Client: The target is hydrogenase maturation factor HypA from Candidatus Methanosuratincola, possibly just one domain of it.
Target sequence: MHEFSLATSLIDYVSEVAKKNGIAKVRELHLEVGDMTHIDPRQLRFCIKIAGQNTVAQGSRVYIKRRSPVLKCLGCGASSKLKRGKSISDYSMTCPACGSEDVELEGGRELLLKRIKGVKKEDPGEKFTS
Starting binder, a minibinder of 87 residues: GRRRKIEELIREIEELQEEIKNADPNDEEEIKRIKDKFAEIFHEFAKLKGEDLPPVKPPKSEDNKKFLKMALRFLDFMLEQLKKELQ

The predicted pose of the binder on its target:
């Protein structure tokens, strides 16, 4: 997945949502990005800022929460967190609690727009003579 | 210095815009070269803006026409920002 294409699609979606909901300006975008997506949060944020120019999202703050996967043991039910930034190949694929090799990764693949904060359009009409 | 780097990047952007304008979307070798050059330009622009990004990989796209449109959108923005910074 490419940060450029994702940023463009996100801004198009945000612009459509803003139009449908009467949002005049988007102030904040809140994303969750899983470590297993292999998306670089710094590059994604920068691409979003570029793609958002001349849209309702211009100048918005972009918050990215990274999500790490959890190693789930199917043998004993224990869960263990993988450290952020480690390659999955660096981890033993055995349960640290019981030694079972019957484990799986849960989570860490998120790519979600969690929240859009903005200012709604005001429709004041022409109250003043010019 | 900085002004010289900006002027050089502006020229590279304008050259790539012209290449895209004349590009054949079916020429995969030309599209790959444009993608590589785009990634280089984006990386240099990010460095000028103070972003410490890892090496930027060329965009991957299944639709070359969509890629060319997206690239022009990014190049237009970068060019506008660089020209404003010069004065």
């Amino acid at each position: 997945m490419h940060e450029f294409s994702l940023a463009t699609s996100l801004i198009d979606y945000v612009s459509e949502v803003a139009k449908k909901n009467g949002i005049a300006k988007v102030r904040e975008l809140h994303l969750e990005v899983g470590d297993m997506t292999h998306i670089d949060p710094r590059q994604l944020r920068f691409c979003i800022k570029i793609a958002g120019q001349n849209t309702v999202a211009q100048g918005s703050r972009v918050y990215i929460k990274r999500r790490s996967p959890v190693l789930k043991c199917l043998g004993c039910g224990a869960s263990s967190k993988l450290k952020r930034g480690k390659s999955i190949s660096d981890y033993s694929m055995t349960c640290p609690a019981c030694g079972s090799e019957d484990v799986e990764l849960e989570g860490g693949r998120e790519l979600l727009l969690k929240r859009i904060k903005g200012v709604k359009k005001e429709d004041p009409g022409e109250k003043f003579t010019s | 210095g900085r002004r010289r780097k900006i002027e050089e990047l502006i020229r590279e952007i304008e050259e790539l815009q012209e290449e895209i304008k004349n590009a054949d979307p079916n020429d995969e070798e030309e599209i790959k070269r444009i993608k590589d050059k785009f990634a280089e330009i984006f990386h240099e622009f990010a460095k000028l803006k103070g972003e410490d990004l890892p090496p930027v990989k060329p965009p991957k796209s299944e639709d070359n026409k969509k890629f060319l449109k997206m690239a022009l959108r990014f190049l237009d923005f970068m060019l506008e920002q660089l020209k404003k910074e010069l004065q």
Where does the binder sit?

Consultant: On two target helices, one running from about His2 to Asp12 and the other from Arg42 to Ala51, with nearby loop residues such as Met1 and Asp40. The binder uses its second and third helices and the loop joining them. Its Phe38, Phe42, Phe74 and Phe77 cover a greasy patch around the target's Phe4, Phe46, Cys47 and Ile50, while its Arg73 pairs with the target's Asp12. Bear in mind that every structure and outcome we discuss is a computed prediction, and no experiment has tested any of it.

Client: Take F38M+F42L+M70R first. Phe38 and Phe42 are on helix 2 and Met70 is on helix 3, all against the target's Phe4.

Consultant: Predicted binding is sharply reduced, so the starting design stays the parent. The model no longer settles on a placement at the target, which leaves no new contacts to read. Two aromatic rings are lost and a charge enters a greasy area, a likely problem, though the three changes can't be separated.

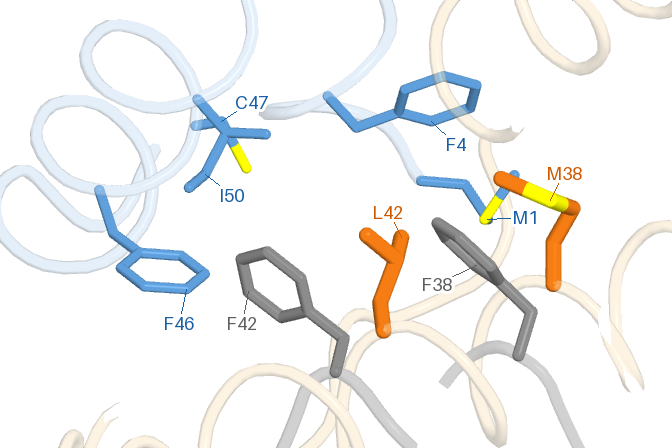
F42L and F38M in close-up, with the old side chains gray, the new ones orange and the target's Met1, Phe4, Phe46, Cys47 and Ile50 blue. Here and below, any dashes link polar atoms that lie close in one sampled model; the text goes by what most predictions agree on, which may be fewer bonds.

Client: What about I6M+F42Y+F45Y? Ile6 is on helix 1, away from the target; the two phenylalanines are on helix 2.

Consultant: This candidate is superior by the score and becomes the parent. Tyr42 keeps the contacts with the target's Phe4, Phe46, Cys47 and Ile50 and adds a hydrogen bond to its Gln43. Tyr45 still covers Phe46 and now reaches Ile50 too. Tyrosine probably suits this spot because it keeps the ring and adds a polar group. Met6 touches nothing on the target, so its share is unknown.

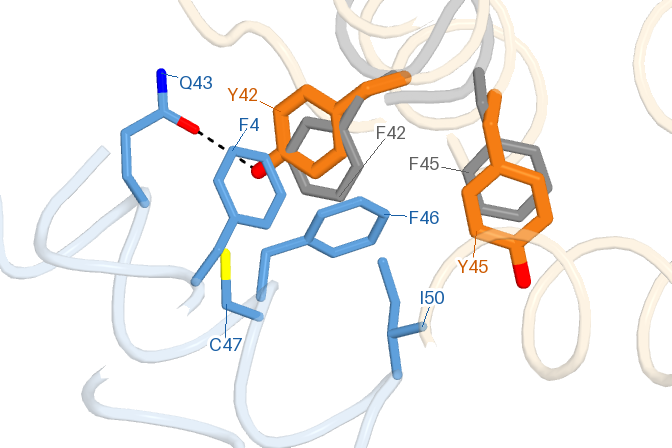
F42Y and F45Y beside the target's Phe4, Gln43, Phe46, Cys47 and Ile50.

Client: Now the loop: L53F+P54N, with M70V on helix 3. In the parent, Leu53 lies on the target's Arg42, Gln43 and Phe46, and the backbone of Pro54 bonds to Gln43.

Consultant: A large predicted loss; the parent stands. Phe53 keeps all three of Leu53's contacts, and Val70 even adds the target's Thr8 to Phe4. But Asn54 loses the backbone bond to Gln43, and the neighbouring Asp52 loses its own to Arg42. The loop may therefore be held less well, though which change is responsible is unclear.

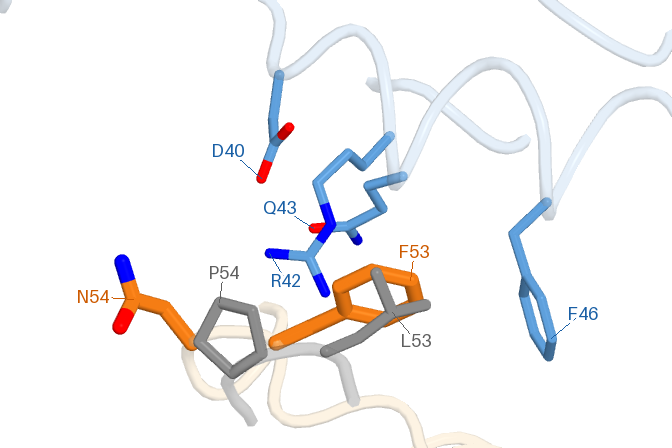
L53F and P54N near the target's Asp40, Arg42, Gln43 and Phe46.

Client: Then K49Q+V56M+M70I: one change on helix 2, one in the loop, one on helix 3.

Consultant: Predicted binding is improved, and this is the new parent. Gln49 rests on the target's Phe46 just as Lys49 did. Met56 trades Val56's contact with Met1 for contacts with Glu3, Phe4 and Gln43, perhaps because its side chain is longer. Ile70 keeps Phe4 and adds Ser5. The gain belongs to the set.

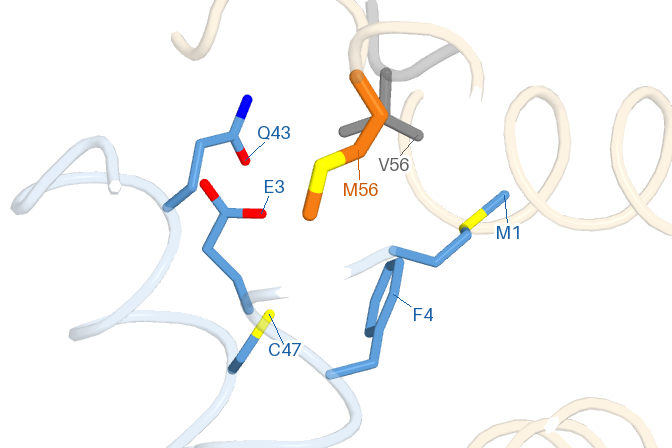
V56M with the target's Met1, Glu3, Phe4, Gln43 and Cys47.

Client: How does Y45L+A46I+K66T do? Tyr45 and Ala46 both touch the target's Phe46 from helix 2, and Lys66, on helix 3, is only just within reach of Ser5.

Consultant: Far inferior by the score, so it is dropped. No reliable placement is predicted, and contacts can't explain the result. One possibility is that Leu45 gives up the aromatic ring that covered the target's Phe46 and Ile50, but the other two changes could matter as well.

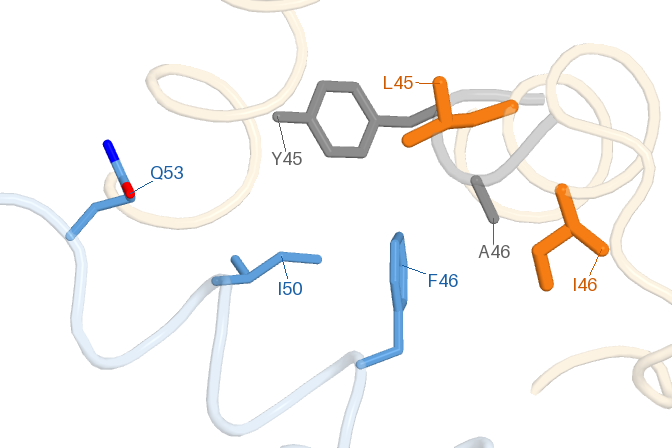
Y45L and A46I facing the target's Phe46, Ile50 and Gln53.

Client: And F38V+P54N? Phe38 now covers the target's Met1 and Phe4.

Consultant: Predicted binding is reduced, plainly though not drastically, and the parent is kept. Val38 still touches Met1 but loses Phe4, probably because it is smaller. Asn54 keeps the backbone bond to Gln43 this time. Met56, itself unchanged, loses its contact with Glu3. The contacts point towards position 38, but the two changes were not tried apart.

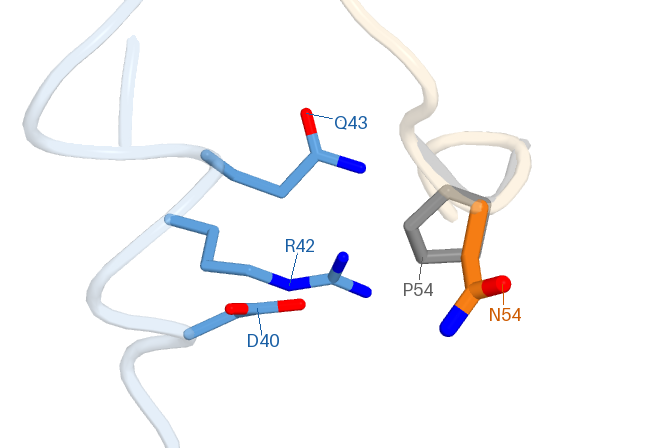
P54N by the target's Asp40, Arg42 and Gln43.

Client: Next, Y42D+Q49H+L53R, spread along helix 2 and into the loop.

Consultant: There is a large predicted loss, and the parent remains. The binder shifts on the target. Asp42 keeps only a marginal contact with Phe46, where Tyr42 had four residues and a hydrogen bond. His49 touches nothing, and Arg53 loses Gln43. A negative charge is probably a poor replacement for a ring in this greasy patch, although three changes share the blame.

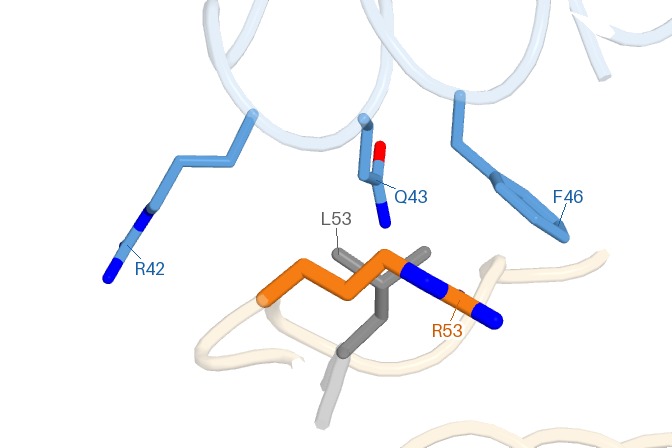
L53R alongside the target's Arg42, Gln43 and Phe46.

Client: What of P54V+E62K+R73L? Glu62 lies at the edge, near the target's Met1 and Ser5. Arg73, on helix 3, touches Thr8 and forms a salt bridge with Asp12.

Consultant: This one is much inferior by the score, and the parent carries on. The model finds no dependable position for it. Leu73 has no charge to offer the target's Asp12, which may be part of the trouble, but the changes at 54 and 62 came with it.

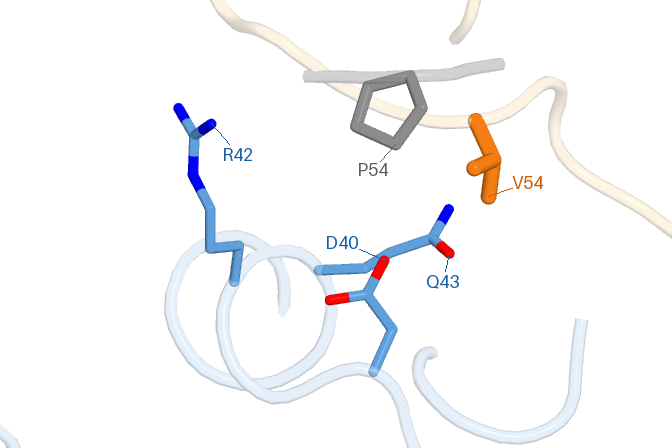
P54V near the target's Asp40, Arg42 and Gln43.

Client: E51D+F74L+F77Y, then. Glu51 is a loop residue on the target's Phe46; Phe74 covers Phe4, Cys47 and Ile50; Phe77 covers Ile50 and Ala51.

Consultant: Predicted binding falls steeply, and the parent is unchanged. Again the predicted placement can't be trusted, so there are no contacts to compare. Leu74 lacks the ring that lay across the target's greasy residues, which may matter, but Asp51 and Tyr77 are equally open to suspicion.

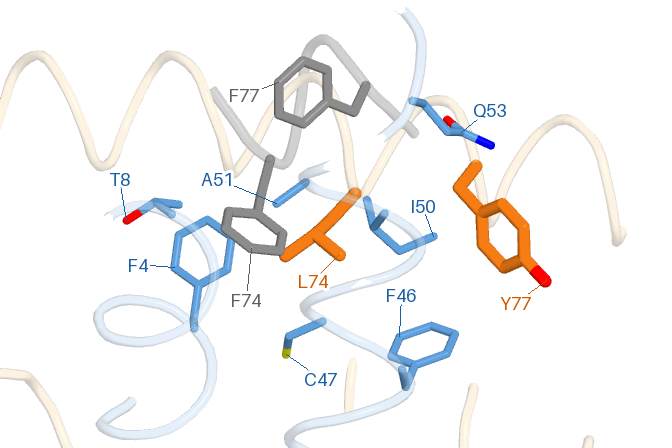
F74L and F77Y against the target's Phe4, Thr8, Phe46, Cys47, Ile50, Ala51 and Gln53.

Client: F38W+M56E+F74M puts a larger ring at 38, a charge at 56 and a flexible chain at 74.

Consultant: A large predicted loss again, and the candidate is set aside. No clear binding position emerges. Met56 sat on the target's Glu3, Phe4 and Gln43, so Glu56 would bring a negative charge close to another one, a plausible source of trouble. The trial doesn't single it out.

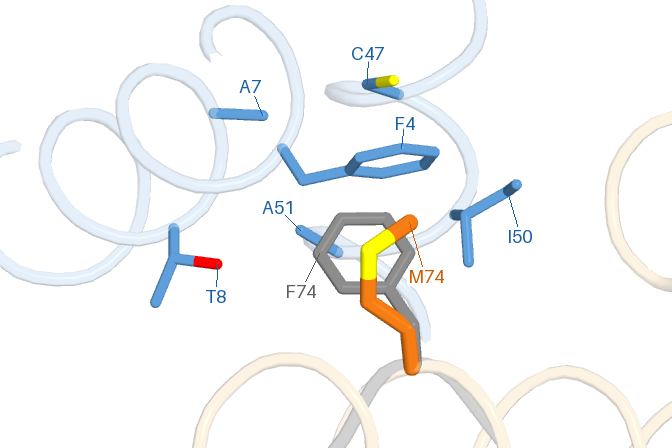
F74M, laid onto the earlier design's pose, with the target's Phe4, Ala7, Thr8, Cys47, Ile50 and Ala51.

Client: Consider P55S+K66L+F67M. Pro55 is in the loop at the margin of Gln43, Lys66 is near Ser5, and Phe67, on helix 3, covers Met1.

Consultant: It scores far below the parent, which stays in place. The prediction offers no firm placement, and the old contacts, mostly peripheral, don't explain so large a drop. I wouldn't assign a cause.

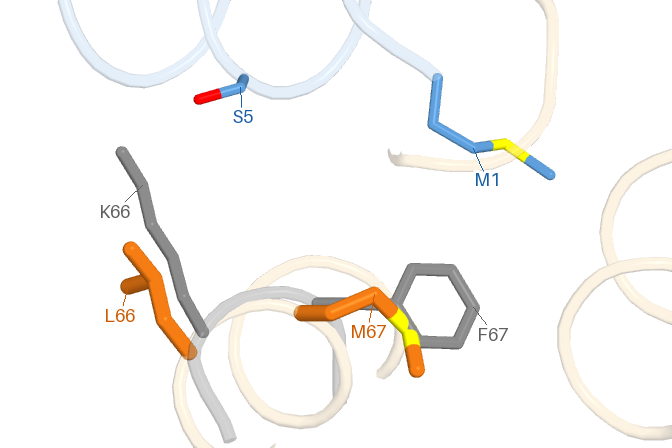
K66L and F67M, laid onto the earlier design's pose, near the target's Met1 and Ser5.

Client: P59D+F77L pairs a loop change beside the target's Met1 with a helix 3 change over Ile50 and Ala51.

Consultant: A predicted gain, and the new parent. Asp59 keeps the contact with Met1. Leu77 keeps Ile50 and Ala51, reaches Gln53 as well, and its backbone forms a hydrogen bond to Gln53. Leucine is still greasy, which probably lets it serve here without a ring. The two changes share the credit.

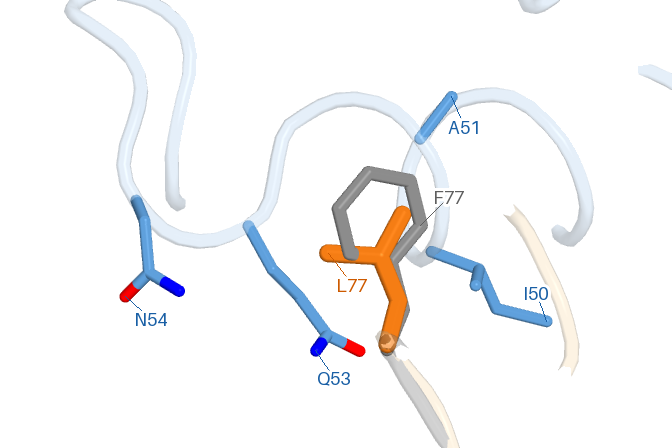
F77L beside the target's Ile50, Ala51, Gln53 and Asn54.

Client: Y42D+R73N brings back Asp42, now with the salt-bridging arginine replaced.

Consultant: Predicted binding is severely reduced, so the parent holds. No trustworthy placement comes out. Asp42 has now appeared in two candidates, both with large losses, which fits the idea that a charge is unwelcome there. Asn73 also removes the positive charge facing the target's Asp12, so the blame is still shared.

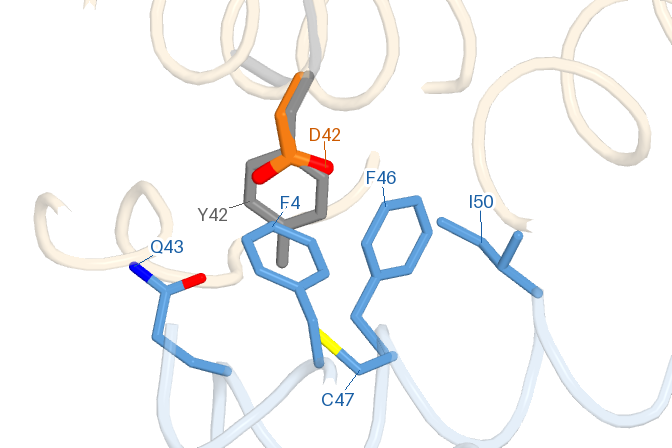
Y42D, laid onto the earlier design's pose, among the target's Phe4, Gln43, Phe46, Cys47 and Ile50.

Client: S61D+E62M+E80Q works at the rim: two loop positions near the target's first residues, and Glu80 on helix 3, hydrogen-bonded to Asn54.

Consultant: Predicted binding is essentially unchanged, and the parent is retained. Met62 now rests on Met1, and the unchanged Met56 and Lys57 also pick up contacts with Met1. Asp61 loses a marginal touch on His2, while Gln80 keeps the bond to Asn54. Extra contact at this end of the target seems to add little.

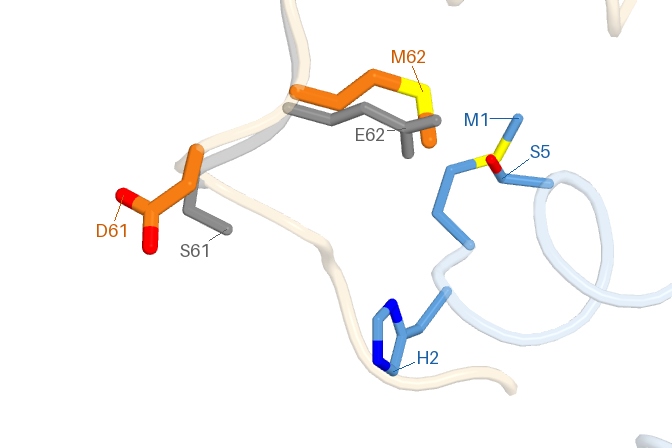
E62M and S61D near the target's Met1, His2 and Ser5.

Client: Y45F+A46W, side by side on helix 2 against the target's Phe46?

Consultant: Far inferior by the score; the parent stays. The binder moves. Phe45 and Trp46 both still touch Phe46, but Phe45 loses Ile50, and Tyr42 loses Cys47, Ile50 and its bond to Gln43. New contacts elsewhere, including a salt bridge from Glu51 to the target's Arg42, don't make up for it. Tryptophan is much larger than alanine and may push the helix away, though Phe45 changed too.

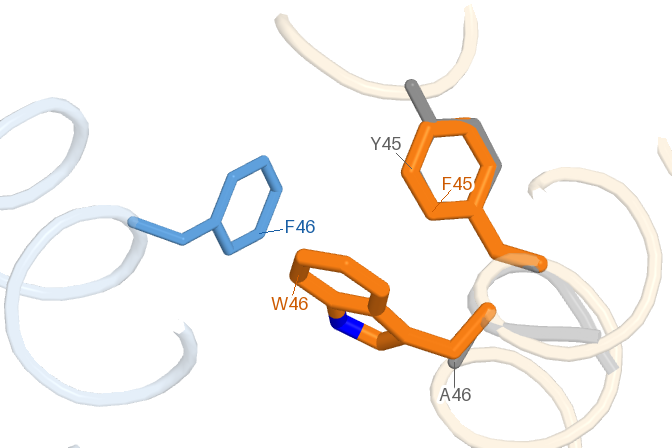
Y45F and A46W at the target's Phe46, with the old binder laid onto the new pose.

Client: E62M+L79A keeps the rim change and trims a helix 3 leucine that doesn't touch the target.

Consultant: No real difference is predicted, so the parent is kept. Met62 again rests on Met1, with the same added contacts from Met56 and Lys57. Ala79, like Leu79, touches nothing on the target.

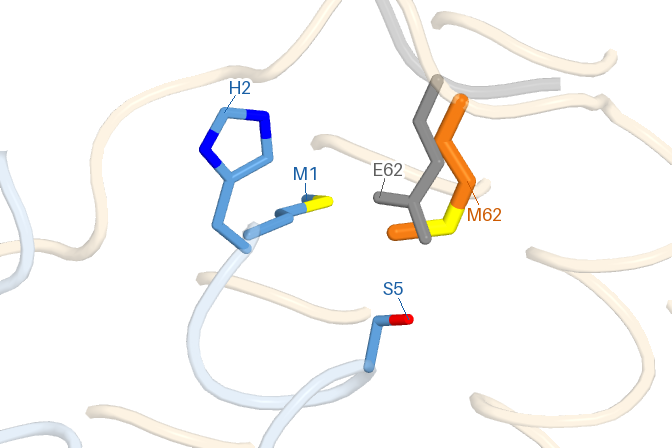
E62M with the target's Met1, His2 and Ser5.

Client: E51K+F67M reverses a charge in the loop and swaps a ring for methionine on helix 3.

Consultant: The score barely moves, and the parent remains. Lys51 still lies on the target's Phe46 and Met67 on Met1. So Met67 is tolerated here, despite its part in an earlier large loss.

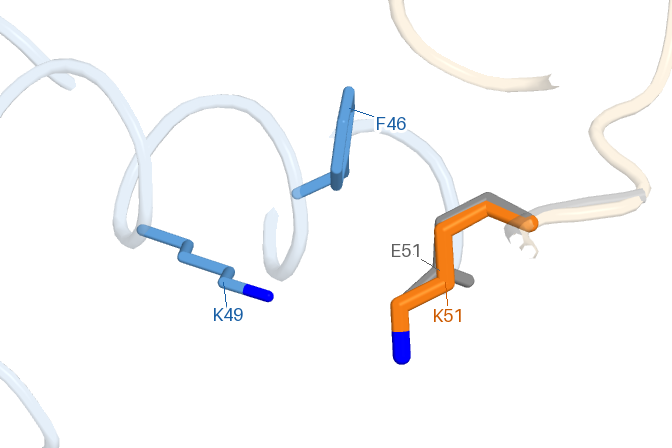
E51K near the target's Phe46 and Lys49.

Client: And I34L+E62M+L79A, which adds a helix 2 change away from the target?

Consultant: Predicted binding is level with the parent, which keeps its place. The contacts match those of E62M+L79A, so I34L on top of that pair makes no visible difference.

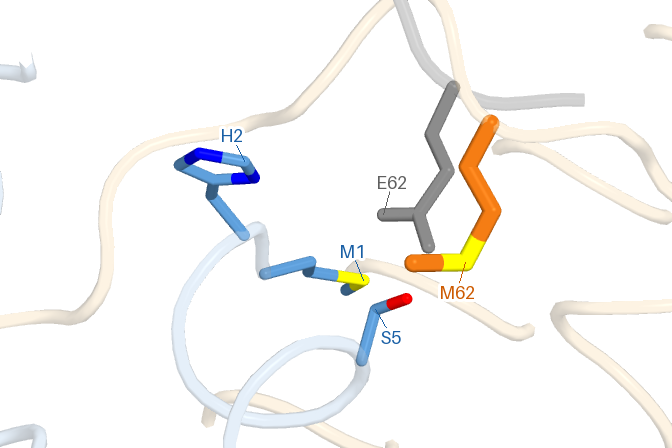
E62M by the target's Met1, His2 and Ser5.

Client: Which design is best overall, then?

Consultant: The parent set by P59D+F77L. It carries I6M, F42Y, F45Y, K49Q, V56M, M70I, P59D and F77L, and is predicted to be far superior to the start.
Best design: GRRRKMEELIREIEELQEEIKNADPNDEEEIKRIKDKFAEIYHEYAKLQGEDLPPMKPDKSEDNKKFLKIALRFLDLMLEQLKKELQ

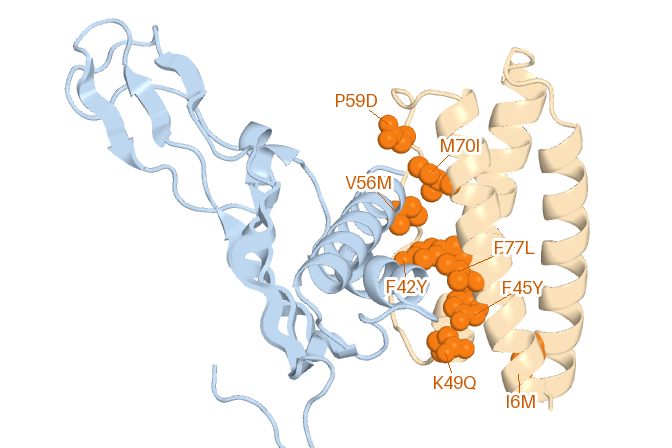
The whole final complex, with the target pale blue, the binder pale orange and the side chains that differ from the start as orange spheres.

Client: What does this target want from a binder?

Consultant: The predictions favor a greasy, largely aromatic face over the target's Phe4, Phe46, Cys47 and Ile50. Tyrosine does well at 42 and 45, and phenylalanine is the safest choice at 38 and 74, where every replacement tried came in a losing set. Position 77 accepts leucine, and 70 accepts isoleucine. Keep 46 small: isoleucine and tryptophan both came with large losses.

In the loop, leucine at 53, proline at 54 and methionine at 56 are the best supported, with backbone bonds from 52 and 54 helping to hold the target's Arg42 and Gln43. Arginine at 73 suits the target's Asp12, and both candidates without it did badly. The rim near Met1 is forgiving: methionine at 62 or 67 can be neutral.

Above all, avoid acid at 42. Most of the other warnings come from changes made together, so treat them as cautions, not proven rules.